# Mutating a minibinder against the methylaspartate mutase S chain

The target is the methylaspartate mutase S chain from Roseovarius, possibly a single domain of it: MPSTYRIVLGVIGAEQQTVGNCVMAQVLTDHGFDVENIGCCGSRTDLVRAAIETGADAILVSCADGVAETECKSLRETCAANGVSDVLLYLGGGFLAAKGAWDEAEALFLANGFDRVFPPRTNVSRIAAKLRDDIDLRRPGAHLYGAGAFGVAPAVANYD

The starting design is a 91-residue minibinder: SSKKLSKSEMKDELYLLLLDAANSKSRKEFKKKFRKFIKALKEFIKVMGLESEDFSEETLDEYEEKIEKGGVDYEEILLEILEVFKKVFNQ

The predicted pose of the binder on its target:
């Protein structure tokens, strides 16, 4: 029985993103998520460690420059190497401010294993709704309709 | 009705305005966006009945005065306001 959606939040490579990082943590909390915010200047290893320690459903990361972009490209691989290959990965925030067309950036990060990529100023309710839907779809029996496609066995299993 | 924002929608709009101010590229741009943010915040605290000694039009005017005088770290001011948000929005 799911009780909480658990999120790791962090910014790679940008000390000047403190306000944005804090705002996003508060926004996600207001929308009902349990947020472990590792702050700014973290690495992909820091994000993955936090995800393991908290049992996170998803990692939300922002990157502000080319160094952070390189770190983000390896994030899925780092998750896999540490036994959390299925954790959801969301990329958002200001990474697009310096880099050109949205469609090209989105395609690049999706190809590198991100599940979703959001432009700046994306409505938070949309992010939260997508995050809830993605997590529910991944959880065994959490989406009864999806589990109902396999019959009622998941519901019977809940009687233990 | 159709133009009436819910509590959650007003909070989300405030967060977007705060981010707009934080992302300003110049002092002039920051002051403009900060005033827009403060105006929306004043309306929010009135609608929600949230005024207190620590969170009022007077305290918000003091932040605007600090910004107008200059010589202050804009990020620190925004973080101070965010900390007040946390007290008000969450308890």
């Amino acid at each position: 029985m799911p009780s909480t959606y658990r999120i790791v939040l962090g910014v790679i490579g940008a000390e000047q993103q403190t306000v944005g990082n804090c705002v996003m943590a508060q926004v996600l909390t207001d929308h009902g998520f349990d947020v472990e915010n590792i702050g700014c200047c973290g690495s992909r290893t820091d994000l993955v460690r936090a995800a393991i320690e908290t049992g996170a459903d998803a990692i939300l990361v922002s990157c502000a420059d080319g160094v952070a972009e390189t770190e983000c490209k390896s994030l899925r691989e780092t998750c896999a190497a540490n036994g959390v290959s299925d954790v959801l990965l969301y990329l958002g925030g200001g990474f697009l401010a310096a880099k050109g067309a949205w469609d090209e950036a989105e395609a690049l990060f999706l190809a590198n294993g991100f599940d979703r990529v959001f432009p700046p100023r994306t409505n938070v309710s949309r992010i939260a709704a997508k995050l809830r839907d993605d997590i529910d779809l991944r959880r065994p029996g959490a989406h009864l309709y999806g589990a109902g496609a396999f019959g009622v066995a998941p519901a019977v299993a809940n009687y233990d | 009705s159709s133009k009436k924002l819910s509590k959650s929608e007003m909070k989300d709009e405030l967060y977007l305005l705060l981010l707009d101010a934080a992302n300003s590229k110049s002092r002039k741009e920051f002051k403009k966006k900060f005033r827009k943010f403060i105006k929306a915040l004043k309306e929010f605290i009135k609608v929600m009945g949230l005024e207190s000694e620590d969170f009022s039009e007077e305290t918000l005017d003091e932040y605007e005065e600090k910004i107008e005088k200059g010589g202050v770290d804009y990020e620190e001011i925004l973080l101070e306001i965010l900390e007040v948000f946390k007290k008000v929005f969450n308890q």

The site centres on a target helix that presents hydrophobic Val19, Val23 and Val27 alongside polar Gln26, Asp30 and His31, with a loop carrying Arg121 nearby. The binder approaches with its first and fourth helices. All structures and outcomes here are predictions, with no affinity measurements behind them. Each step mutates the working design, the best so far, and is compared with it.

## The polar edge and the fourth helix

Step 1, Asp12Tyr + Leu82Val, scores far below the starting design. Originally, binder Asp12 hydrogen-bonds to target His31 and Ser125, while binder Leu82 rests against target Cys22 and Val23. The variant cannot be placed reliably, so its contacts are unknown, and it is discarded.

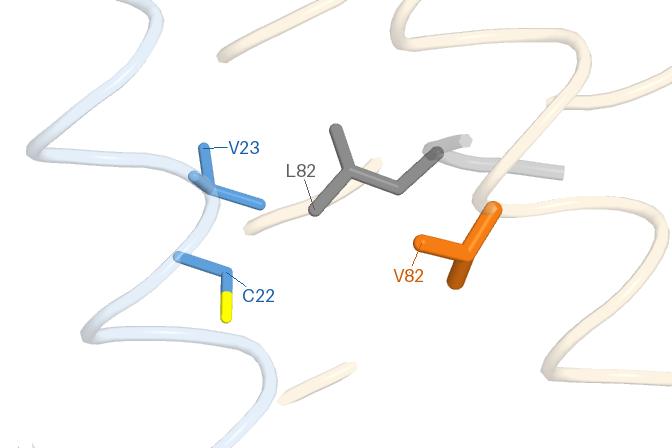
Leu82Val near target Cys22 and Val23, with the variant laid onto the earlier pose; in the close-ups, old side chains are gray, new ones orange and target residues blue. In every panel, a dashed line is a polar contact in that particular model; the text follows the consensus of the predictions, so the two can differ.

With Asp12Tyr + Leu82Trp in step 2, predicted binding is again greatly reduced, and the docking is uncertain. Shrinking and enlarging binder residue 82 give the same result, which casts suspicion on the shared tyrosine without isolating it.

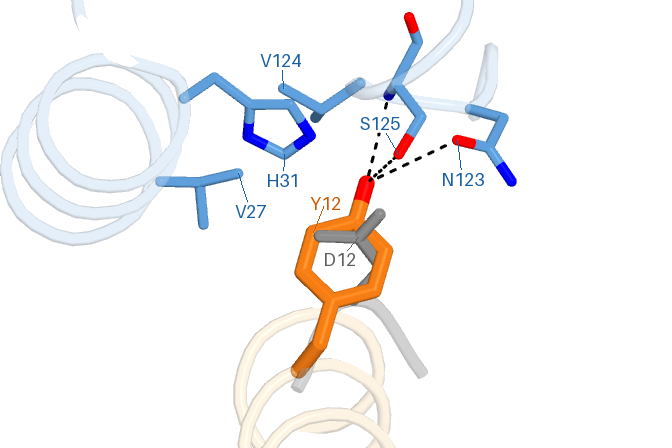
Asp12Tyr near target Val27, His31, Val124 and Ser125.

Step 3, Asp12Ser + Lys86Arg, has lower predicted affinity. Serine may be too short to reach the aspartate's partners, while arginine replaces a lysine lying against target Gln26. No dependable pose emerges to distinguish these effects, and the starting design stays.

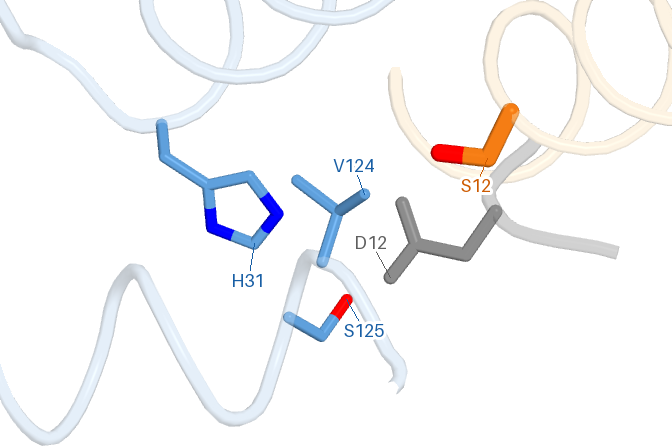
Asp12Ser near target His31, Val124 and Ser125.

Glu75Gln, step 4, leaves predicted binding essentially unchanged and is not adopted. Both side chains lean on target Val19 from the fourth helix, suggesting that this contact does not need the charge.

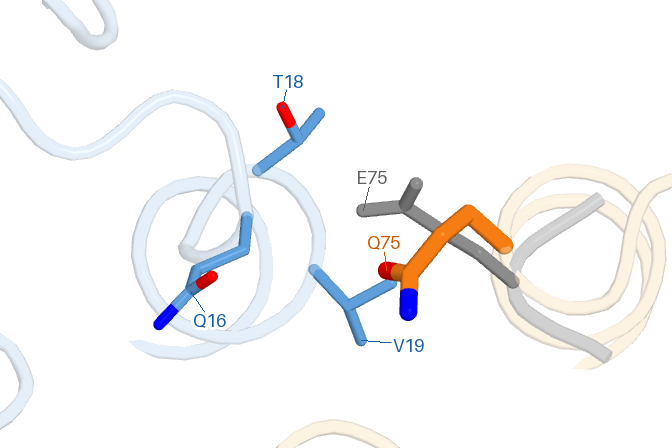
Glu75Gln near target Gln16, Thr18 and Val19.

## The middle of the first helix

In step 5, Leu16Gln + Ala22Asp, the modelled interface improves, and this becomes the working design. Binder Leu16 only grazed target Arg121; glutamine brushes the stretch from Arg121 to Val124, where an amide may suit the backbone better. Binder Asp22 keeps alanine's contact with target Val19. Elsewhere, binder Tyr15 loses its hydrogen bond to target Asp30, and binder Leu18 leaves target Val23. Neither mutation can be credited alone.

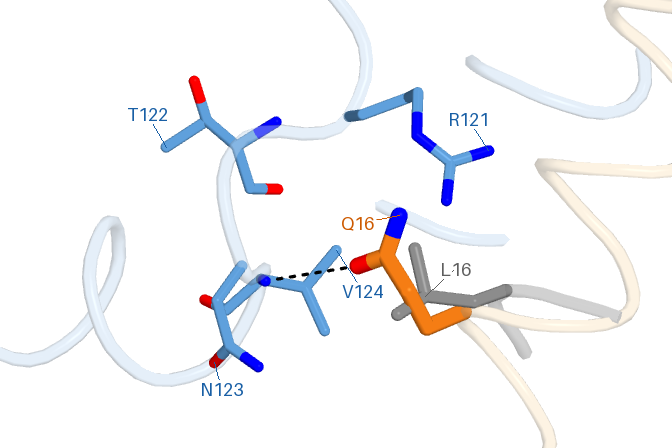
Leu16Gln near target Arg121, Thr122, Asn123 and Val124.

Step 6, Tyr15Leu + Asp22Glu + Leu78Lys, scores far below the working design and is rejected. It removes the ring spanning target Val23, Gln26 and Val27, and alters two binder residues touching target Val19, giving one a positive charge. Lost hydrophobic packing is a plausible cause, but the variant has no trustworthy pose.

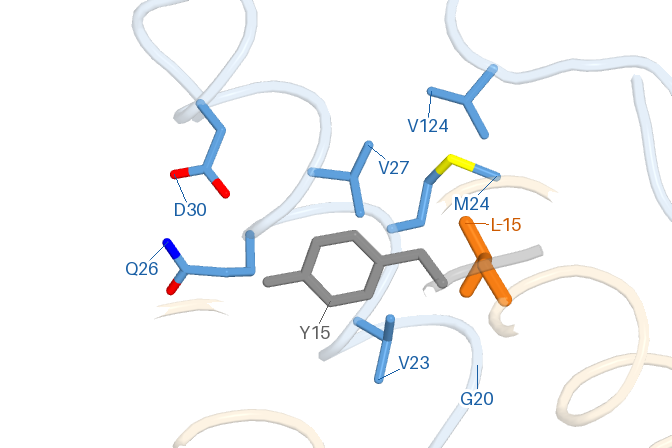
Tyr15Leu near target Val23, Gln26, Val27 and Asp30.

Asp22Met, step 7, sharply lowers predicted affinity and is dropped. Methionine still touches target Val19, and the binder even gains contacts with target Thr18, Gly20 and Val23. The contacts do not explain the loss, though the position may prefer a short side chain.

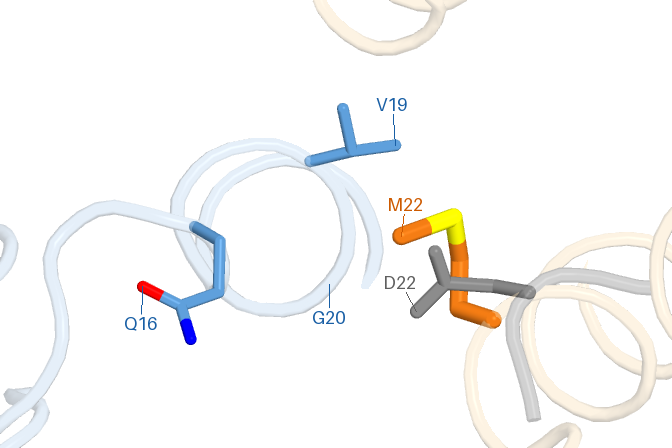
Asp22Met near target Gln16, Val19 and Gly20.

With Leu19Trp in step 8, predicted binding is improved, and the mutation is carried forward. The leucine touched only target Val23. Tryptophan also reaches Gly20, Met24, Phe118, Thr122 and Val124, and hydrogen-bonds to the backbone of target Pro120. Its broad ring and NH donor appear to suit a hydrophobic patch edged by backbone. Binder Gln16 and Asp22 also gain hydrogen bonds, to the backbone of target Thr122 and Gly20 respectively.

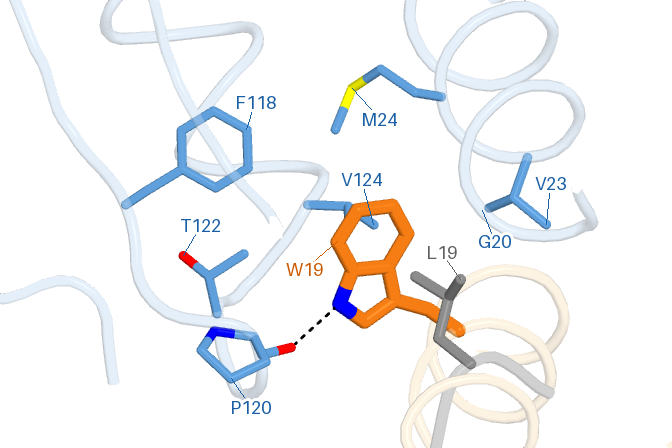
Leu19Trp among target Gly20, Val23, Met24, Phe118, Pro120, Thr122 and Val124.

## Around target Asp30 and His31

Step 9, Lys11Leu, scores below the working design, so lysine stays. Its salt bridge with target Asp30 gives way to a glancing contact, and binder Trp19 loses its bond to target Pro120. The likely lesson is that this carboxylate prefers a positive partner to a hydrocarbon.

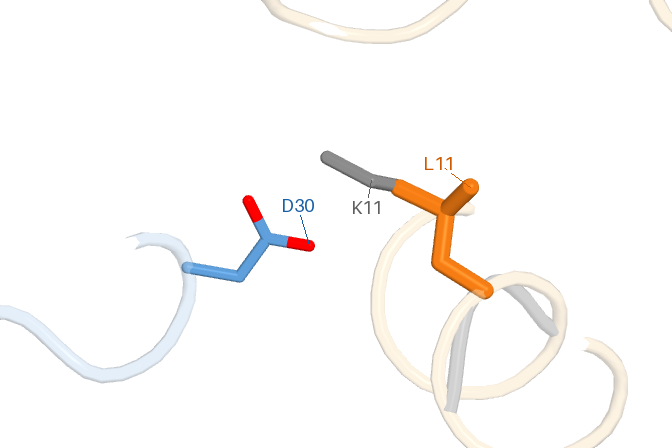
Lys11Leu beside target Asp30.

Predicted affinity is higher with Ser8Gln, step 10, which joins the working design. The serine had no stable contact, whereas the longer glutamine lies against target Asp30 and hydrogen-bonds to it. That added reach seems to outweigh binder Tyr15 slipping off target Val23.

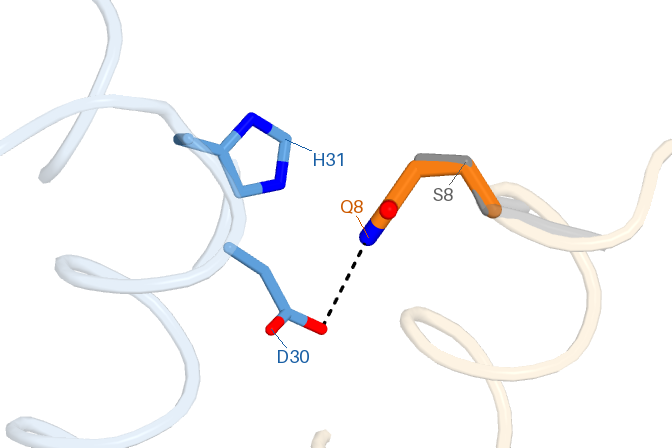
Ser8Gln near target Asp30 and His31.

Under Asp12Leu, step 11, the modelled interface deteriorates. Leucine cannot keep aspartate's hydrogen bond to target His31 and merely skims the surface. Binder Gln8 and Tyr15, both bonded to target Asp30 in the current working design, lose those bonds too. Aspartate is retained.

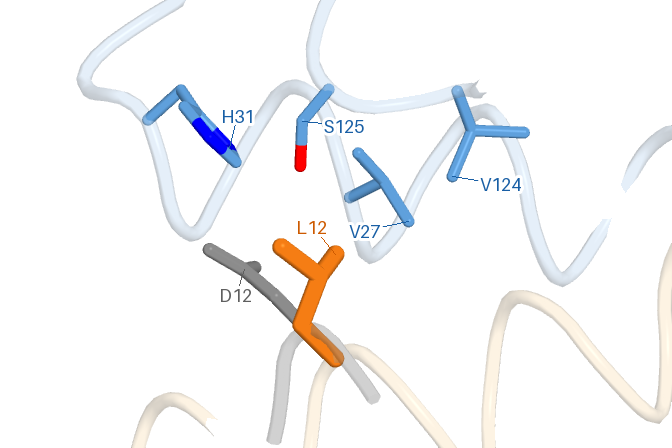
Asp12Leu near target Val27, His31, Val124 and Ser125.

Asp12Glu in step 12 scores far below the working design and is discarded. Glutamate keeps the charge and bonds to both target His31 and Ser125, but binder Tyr15 parts from target Asp30, and binder Trp19 from target Thr122. The extra methylene may displace the helix, although the contacts hardly account for so large a loss.

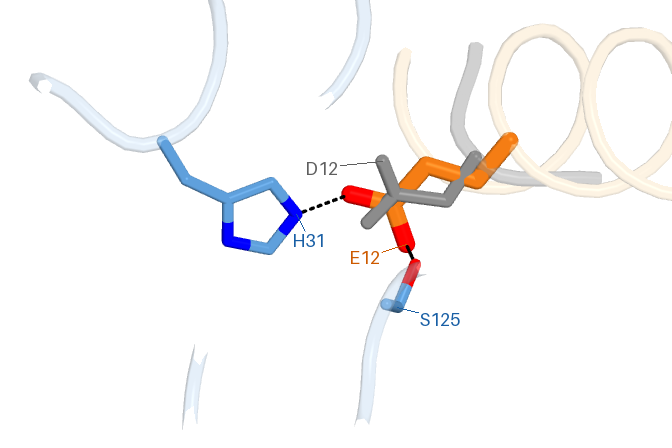
Asp12Glu beside target His31 and Ser125.

For step 13, Asp12Tyr + Gln16Tyr + Leu78Ile, predicted binding is greatly reduced. Binder Tyr12 trades target His31 for packing on Val27 and a hydrogen bond to Asp30. Binder Tyr16 touches target Val23 and Val124, keeping glutamine's backbone bond to Val124 but not the one to Thr122. Binder Ile78 nearly loses target Val19. Any of these may contribute, and none is kept.

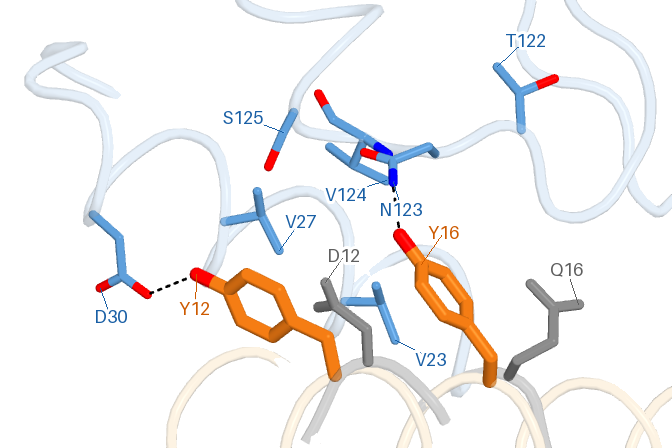
Gln16Tyr and Asp12Tyr near target Val23, Val27, Asp30, Thr122 and Val124, with the old binder laid onto the new pose.

## The flanks of the target helix

Step 14, Lys86His, scores about level with the working design, which stands. Histidine replaces lysine's packing against target Gln26 with a hydrogen bond, apparently an even exchange.

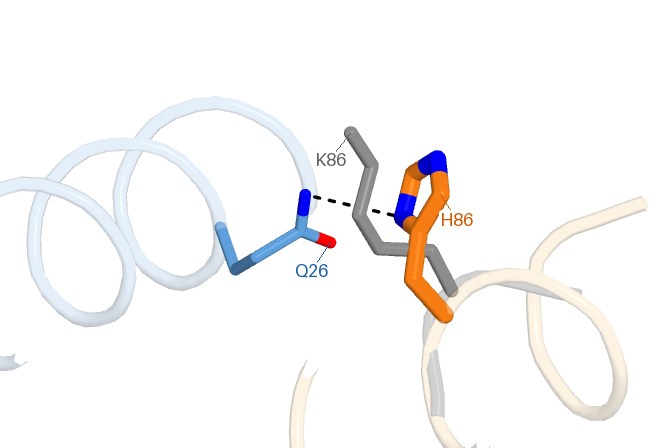
Lys86His beside target Gln26.

Predicted affinity is lower for Asp12His, step 15, and it is set aside. The bond to target His31 fades to a faint touch, while binder Gln8 and Tyr15 again lose their bonds to target Asp30. Taken with leucine and glutamate, this suggests that both aspartate's short reach and its carboxylate matter.

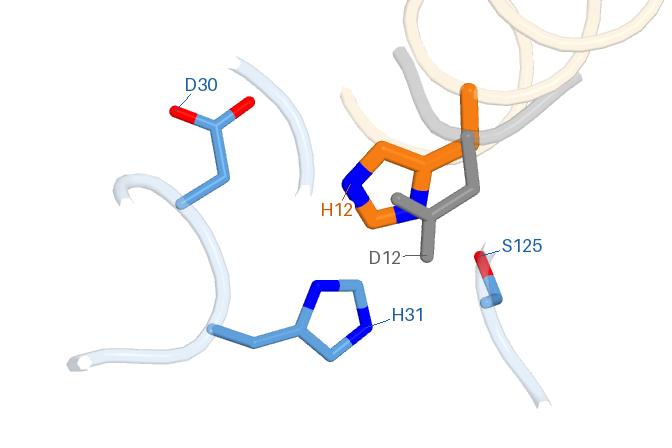
Asp12His near target Asp30, His31 and Ser125.

Step 16, Ser6Thr + Phe85Leu + Lys86Arg, leaves predicted binding about the same and is not carried forward. Binder positions 6 and 85 make no lasting target contact before or after, and arginine lies against target Gln26 as lysine did. This tolerance points tentatively to Asp12Ser as the liability in step 3.

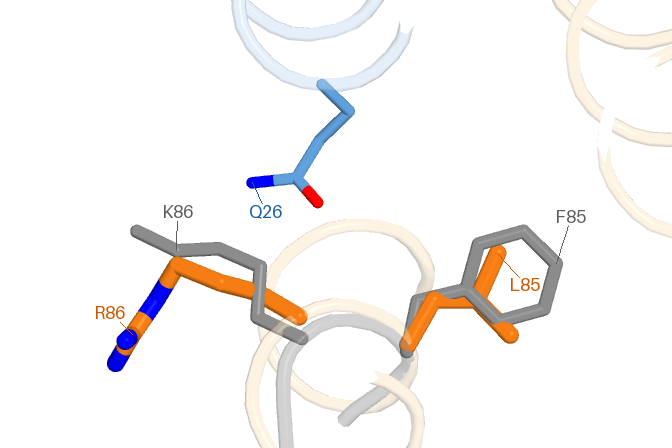
Lys86Arg and Phe85Leu, with target Gln26.

The modelled interface improves in step 17, Leu79Met + Leu82Phe + Phe89Ala, giving a new working design. Flexible Met79 keeps leucine's contacts with target Val19 and Cys22 and extends to Gln17 and Thr18. Binder Phe82 covers target Cys22 and Val23, where leucine had been touching Val19 and Val23. Position 89 has no steady target contact in either form. Fuller packing may explain the gain, but no mutation is isolated. It comes despite binder Asp12 approaching the like-charged target Asp30 and binder Tyr15 losing its bond there, so that bond seems dispensable.

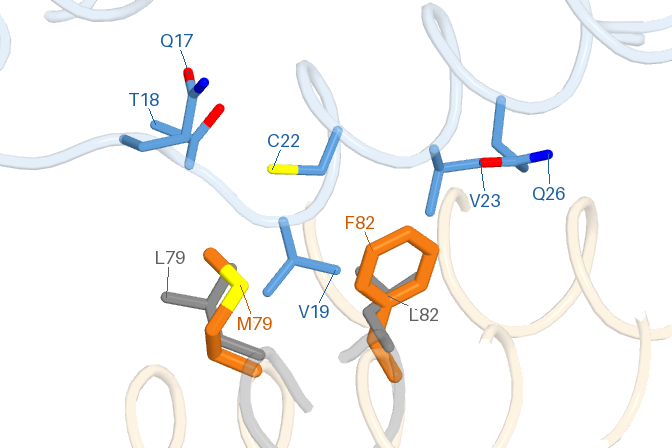
Leu79Met and Leu82Phe near target Gln17, Thr18, Val19, Cys22 and Val23.

Lys25Glu, step 18, makes no appreciable difference to predicted affinity and is not adopted. The lysine, in a binder loop, only grazed target Ala97, and glutamate makes no persistent contact, so the charge reversal probably lies too far out to matter.

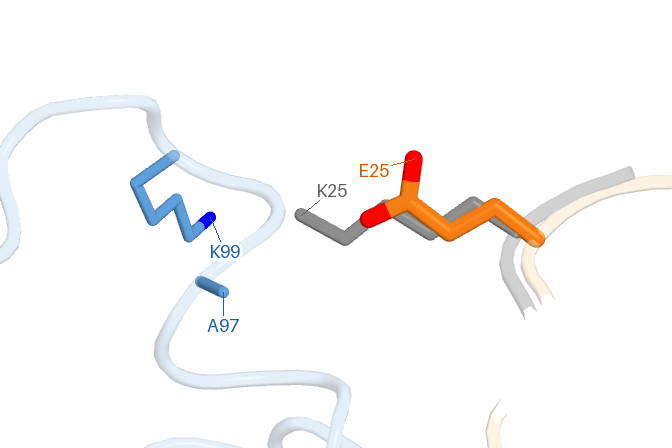
Lys25Glu near target Ala97 and Lys99.

## The interface as a whole

The best design comes from step 17 and carries Ser8Gln + Leu16Gln + Leu19Trp + Ala22Asp + Leu79Met + Leu82Phe + Phe89Ala. It scores far above the start, with a confidently predicted interface.

Its sequence is: SSKKLSKQEMKDELYQLLWDADNSKSRKEFKKKFRKFIKALKEFIKVMGLESEDFSEETLDEYEEKIEKGGVDYEEILMEIFEVFKKVANQ

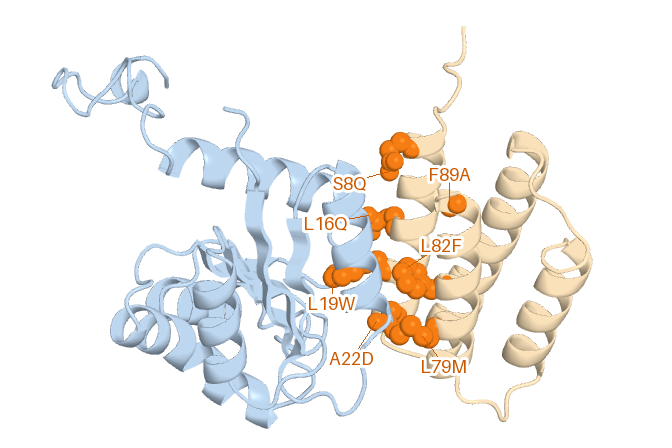
The final complex, with the target pale blue, the binder pale orange and side chains that differ from the start as orange spheres.

The predictions favor a hydrophobic centre with closely fitted polar edges. At the centre, binder Trp19 reaches target Met24, Phe118 and Val124 and bonds to the Pro120 backbone. Binder Tyr15, Leu78, Met79 and Phe82 cover the target helix from Val19 to Val27, although their individual contributions are untested. At the edges, the models favor positive Lys11 and hydrogen-bonding Gln8 facing target Asp30, and a short carboxylate, Asp12, facing target His31. Gln16 and Asp22, favored as a pair, supply hydrogen bonds to the target backbone.

Binder positions 25, 75 and 86 tolerate the polar substitutions tried. The changes to avoid, by these predictions, are removing the charge at position 11, placing a long methionine at position 22, and replacing Asp12, even with glutamate.